# Designing a minibinder for a four-helix bundle protein

This site asks a binder to cover an oily helical surface while accommodating the acidic side chains around it. The target is a four-helix bundle protein from the Bacteroidota/Chlorobiota group, possibly a single domain of it. The binder has 63 residues and two helices. All structures and binding outcomes here come from prediction rather than experiment.

Target sequence: MAISKSSNLEQRLIEFCVLLAELIPELPQTRIGNYIADHLVRSGFSPSFNYAEAQDAESRHDFIHKLKVVLKELRESLVALKITYRLHLVKSEVKVVAAIKETNELVSIFVASVRTARSHSGPKSDS

Starting binder: MRFRITRESFRRVARSRAEEYRRRLRSGEFEGNPGRRRRFLRSYAGFLRIFLEILRALERRAR

The two are predicted to dock like this:
Amino acid sequence: MAISKSSNLEQRLIEFCVLLAELIPELPQTRIGNYIADHLVRSGFSPSFNYAEAQDAESRHDFIHKLKVVLKELRESLVALKITYRLHLVKSEVKVVAAIKETNELVSIFVASVRTARSHSGPKSDS
Amino acid sequence: MRFRITRESFRRVARSRAEEYRRRLRSGEFEGNPGRRRRFLRSYAGFLRIFLEILRALERRAR
């Protein structure tokens, strides 16, 4: 029994949210720790919402746009997680490494999704 | 404590997004275009489904 690719990807994004929710409380109550926490709350949870909304996009261009927003948010989360790791801001370093790995994999998936969506454009695209 | 704050922040972000959906539905943007309105409502339903799934996942981990 196979689960559709979009269904599996949604679950990965949901689990990514859970992973971040476990890491964010470990961040120190310092300027950098609070900045990272606030940033991850925004950039780490929104990819799941934007991806779900992309399933009902109004057009191919709208779909591609929503996927690019997901990419931007994942890349922002990746930078925040790398800073977290390099500055040793949390004790769960194995969990941060796992989050970085998952973020990189998700970025790769959405890069491929955007490329695929663009390659199915009609005979001529405006860009 | 920080975990509780994160859940509150998540709900606040989600509530803001839900209010924007409702504002657009009230705005007249979809007048005369029922197909576009139905697609927008499906998008809103998709967002709500994901919001609830994340909440359930967070509550499972809090046990």

Each variant is built on, and compared with, the parent sequence, meaning the best design so far.

## 1. S9E, R17F, F51Y

This variant is predicted to bind more weakly. In helix 1, binder Arg17 hydrogen-bonds to target Asn50 and forms a salt bridge with Glu53, whereas phenylalanine only packs against Ser46 and Phe49. Binder Glu9 loses serine's contact with target Val41, and Tyr51 in helix 2 only grazes target Phe49. Any of these losses could contribute.

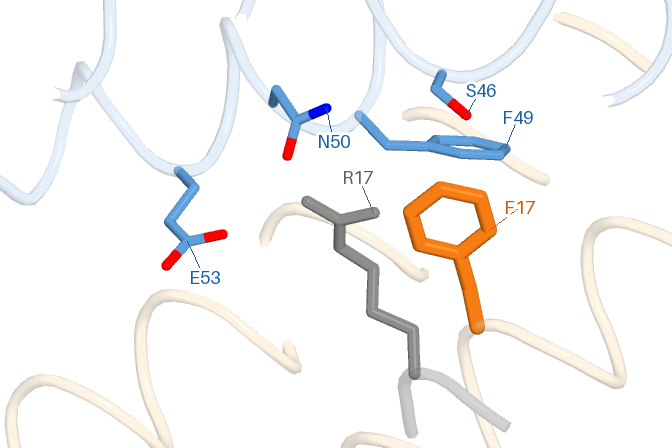
Binder R17F with target Ser46, Phe49, Asn50 and Glu53; close-ups show old side chains gray, new ones orange and target residues blue. The close-ups each come from a single predicted structure, whose polar contacts are dashed; the description keeps to bonds found in a majority of the models.

## 2. F3E, R39L

Predicted affinity is about the same. Binder position 3, in the opening loop, stops packing on target Ala21 and Pro25. In helix 2, leucine gives up arginine's hydrogen bond to the target's Ala57 backbone. Both contacts appear dispensable.

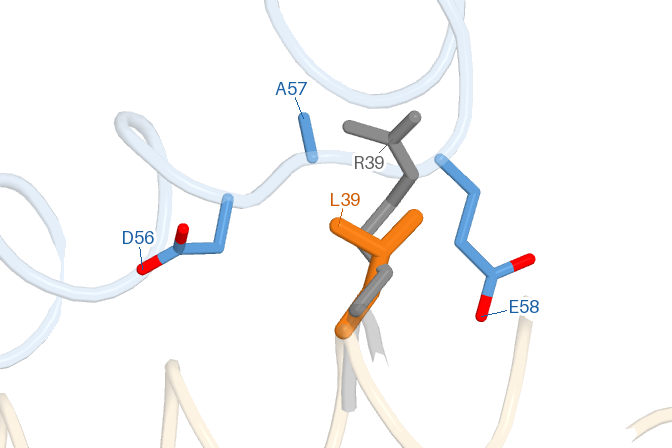
Binder R39L with target Asp56, Ala57 and Glu58.

## 3. R2Q, R49W, I54L

The variant is predicted to bind far worse, with no reliable placement on the target. In the parent, loop residue Arg2 contacts target Pro25 and Leu27. In helix 2, binder Arg49 pairs with target Glu10, and Ile54 rests on Ile14, Cys17 and Phe49. Lost charge pairing or altered packing could be responsible.

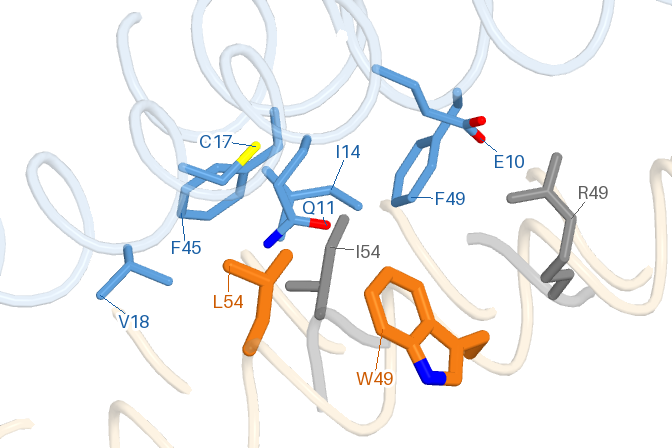
Binder I54L and R49W with target Glu10, Gln11, Ile14, Cys17, Val18, Phe45 and Phe49.

## 4. I50V

Predicted affinity increases. This helix 2 residue keeps its contacts with target Glu10, Ser48, Phe49 and Ala52 and adds Ile14, while binder Arg17 gains packing on target Glu53. Valine is one carbon smaller and may let the helix seat more snugly. I50V enters the parent sequence.

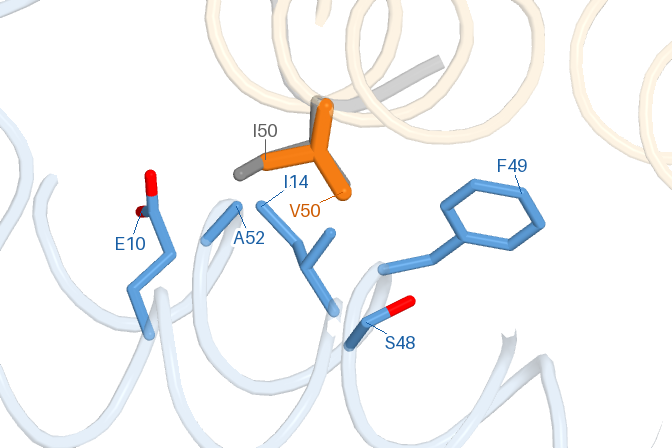
Binder I50V with target Glu10, Ile14, Ser48, Phe49 and Ala52.

## 5. R17M

Predicted affinity decreases sharply, and the binder's position becomes uncertain. Methionine can mimic the greasy stem of arginine, which lies on target Phe49, but cannot replace its polar bonds to Asn50 and Glu53. Together with variant 1, this suggests that the charged tip matters.

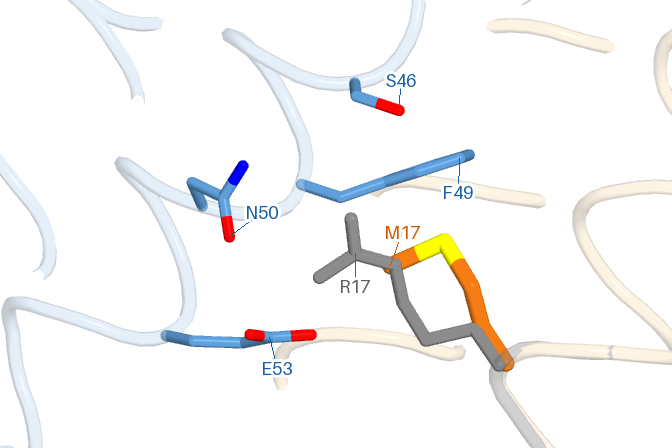
Binder R17M, overlaid on the parent's pose, with target Ser46, Phe49, Asn50 and Glu53.

## 6. F10V, R39K

The pair is predicted to bind more tightly, and both edits are kept. In helix 1, valine retains target Phe45 but leaves Phe49, which binder Ile54 now packs against. Binder Lys39 only brushes target Asp56 and Glu58, where arginine packed. Removing a bulky ring may ease crowding, although neither edit is tested alone.

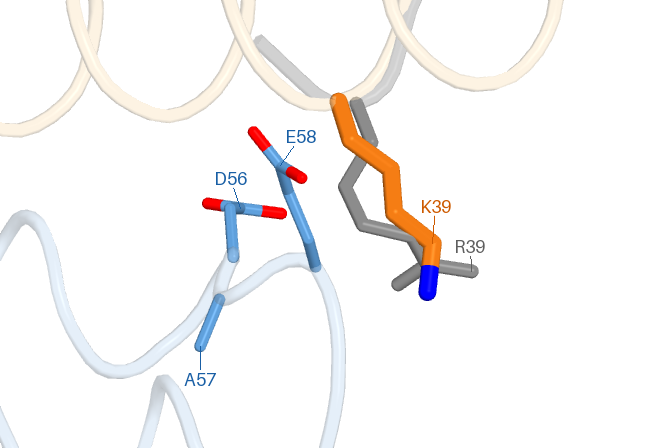
Binder R39K with target Asp56, Ala57 and Glu58.

## 7. R61K

Predicted binding is essentially unchanged. Near the end of helix 2, lysine preserves the packing on target Val18 and the salt bridge to Glu22. It loses the bridge to Glu15, apparently at little cost.

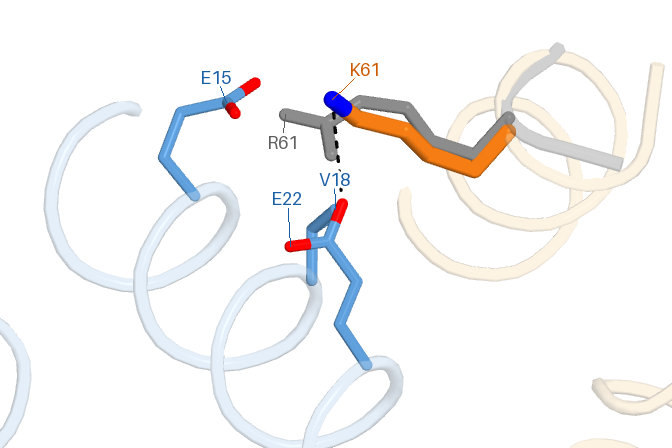
Binder R61K with target Glu15, Val18 and Glu22.

## 8. T6I, V13M, F47M

This variant is predicted to bind better and becomes the parent sequence. In helix 1, Ile6 extends threonine's contact with target Ala21 to Ile24, Pro25 and Phe45. Binder Met13 reaches target Arg42, Phe45, Ser46 and Phe49, where valine hardly met the surface. In helix 2, Met47 keeps phenylalanine's partners, target Phe49 and Glu53. Fuller hydrophobic coverage plausibly explains the gain, but no single edit can be credited.

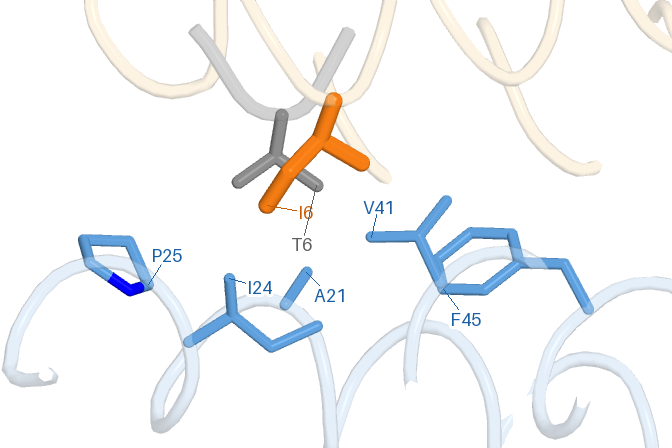
Binder T6I with target Ala21, Ile24, Pro25, Val41 and Phe45.

## 9. I6R, V10I, V50R

The variant is predicted to bind much more weakly. Binder Arg6 loses target Ala21, Pro25 and Phe45, while Ile10 still meets Phe45. Binder Arg50 gains a salt bridge with target Glu10 but brings a large, charged group among Ile14, Phe49 and Ala52. The binder's Tyr21 also loses its hydrogen bond to target Glu53. Placing charges on oily surfaces probably costs more than the new bridge returns.

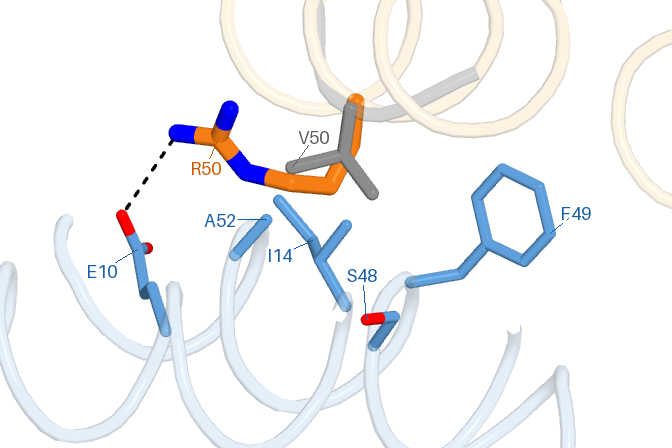
Binder V50R with target Glu10, Ile14, Ser48, Phe49 and Ala52.

## 10. R24K, R36N, R42N

Predicted affinity decreases. Binder Arg24 in helix 1 and Arg36 in helix 2 form salt bridges with target Glu58, and Arg42 in helix 2 pairs with Asp56. The replacements lose all of these bridges, even though lysine stays positive. This acidic edge seems to reward arginine's reach and charge.

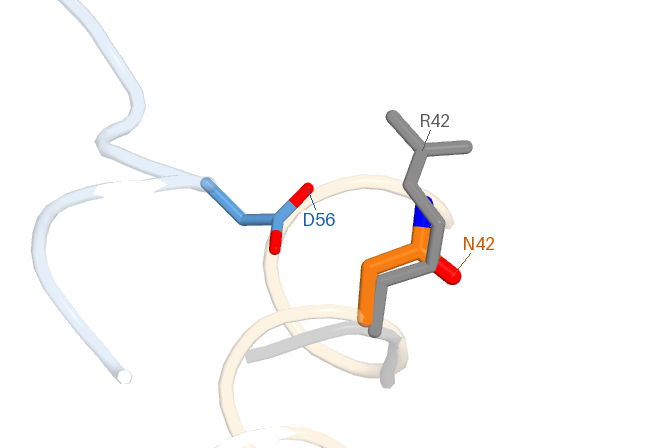
Binder R42N with target Asp56.

## 11. F3V, S43A

The variant is predicted to bind about as well as the parent. Binder Val3 only skims target Ala21, and Ala43 in helix 2 loses serine's hydrogen bond to the target's Glu53 backbone. Binder Met1 picks up target Ile24, Ala37 and Val41, which may compensate.

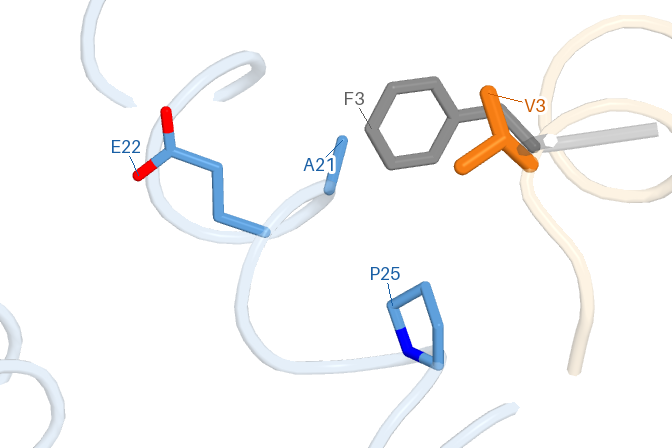
Binder F3V with target Ala21, Glu22 and Pro25.

## 12. F40L, I54V

This pair is predicted to bind worse. Binder position 40 in helix 2 has little target contact either way. Val54 keeps target Ile14, Cys17 and Phe45 but falls short of Phe49. That gap is a possible cause, though variant 11 tolerates losing the same contact, and F40L might affect the binder's own packing.

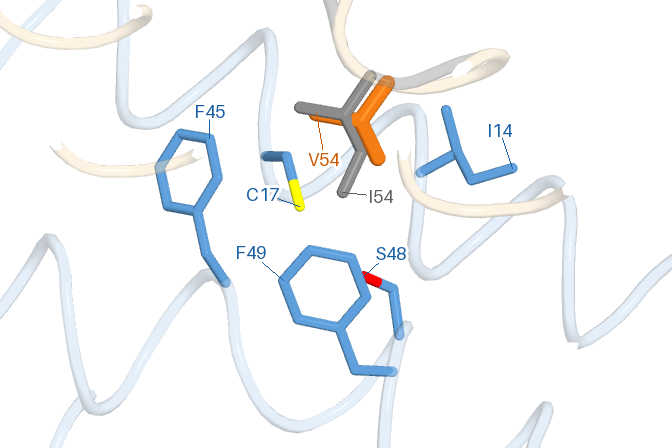
Binder I54V with target Ile14, Cys17, Phe45, Ser48 and Phe49.

## 13. F3V

Alone, this edit leaves predicted affinity level. Packing on target Ala21 again fades as binder Met1 finds contacts, here with target Ile24, Ala37 and Asp38. The opening loop seems able to settle in several ways.

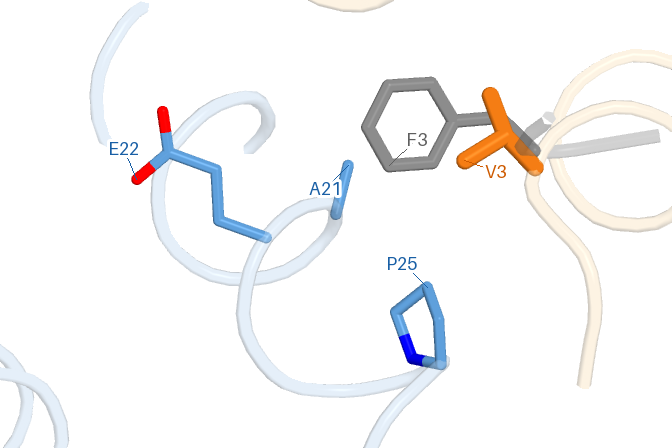
Binder F3V with target Ala21, Glu22 and Pro25.

## 14. F40V, R61L

Predicted binding holds steady. Binder Leu61 trades the salt bridge with target Glu22 and contact with Val18 for packing on Ala21 and Glu22. Binder Val40 now touches target Glu58. As in variant 7, position 61 looks permissive.

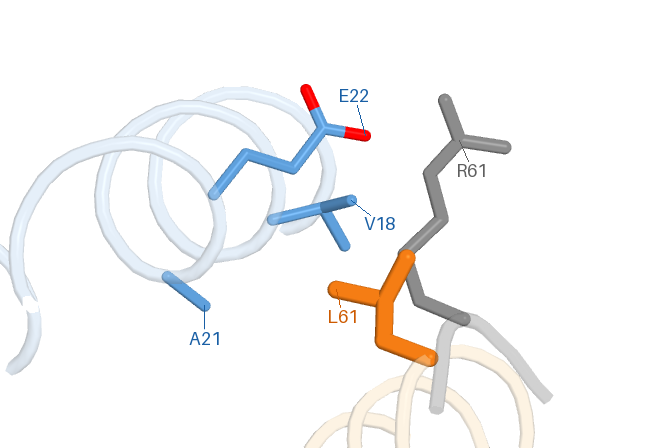
Binder R61L with target Val18, Ala21 and Glu22.

## 15. R2S, S43A

Predicted affinity shows no clear change. Neither residue at binder position 2 holds a lasting target contact. Binder Ala43 again forfeits the bond to the target's Glu53 backbone while Met1 gains packing, so that bond appears optional.

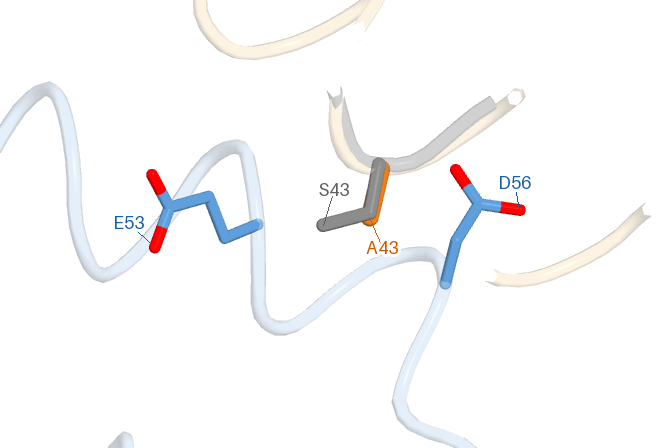
Binder S43A with target Glu53 and Asp56.

## 16. F3I, M47H

The variant is predicted to bind more weakly. Binder Ile3 makes only glancing contact with target Ala21. Binder His47 keeps target Phe49 and adds a hydrogen bond to Glu53, but binder Arg17 slips off Phe49 and Ile6 off Ala21. Since position 3 tolerates other edits, a polar ring beside target Phe49 is the likelier cause.

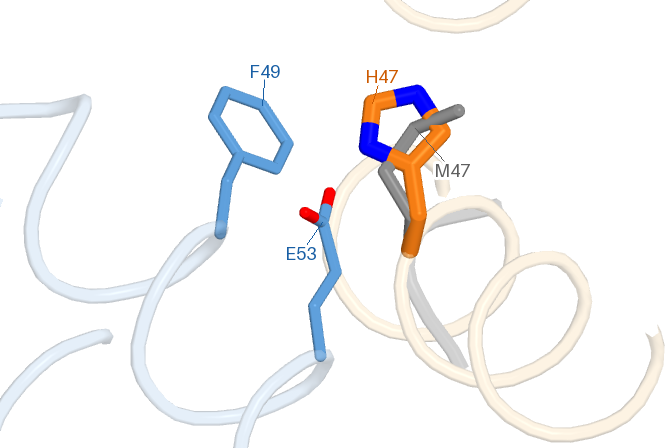
Binder M47H with target Phe49 and Glu53.

## The resulting design

The best design is variant 8, carrying T6I, F10V, V13M, R39K, F47M and I50V. It is predicted to bind far better than the start, with a confidently modelled interface.

Final binder: MRFRIIRESVRRMARSRAEEYRRRLRSGEFEGNPGRRRKFLRSYAGMLRVFLEILRALERRAR

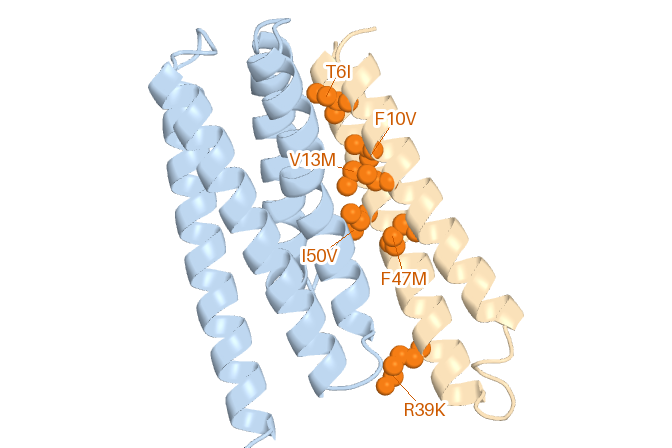
The final complex, with the target pale blue, the binder pale orange and side chains that differ from the start as orange spheres.

## What this target wants

The predictions favor a hydrophobic center fitted around target Phe45 and Phe49 and extending toward Ile14 and Ala21. The binder supplies it with isoleucine at 6 and 54, compact valine at 10 and 50, and flexible methionine at 13 and 47. Of these choices, only Val50 is tested alone.

At the rim, the predictions favor binder Arg17 bonding to target Asn50 and Glu53. Grouped edits also support keeping binder arginines 24, 36 and 42 facing target Asp56 and Glu58, and less certainly Arg49 facing Glu10. Binder positions 2, 3, 39, 43 and 61 appear more forgiving.

Avoid removing the charge at binder position 17, and be wary of reshaping Ile54 or putting charged or polar groups at 6, 47 or 50. In these models, a new salt bridge or hydrogen bond does not make up for disturbed central packing.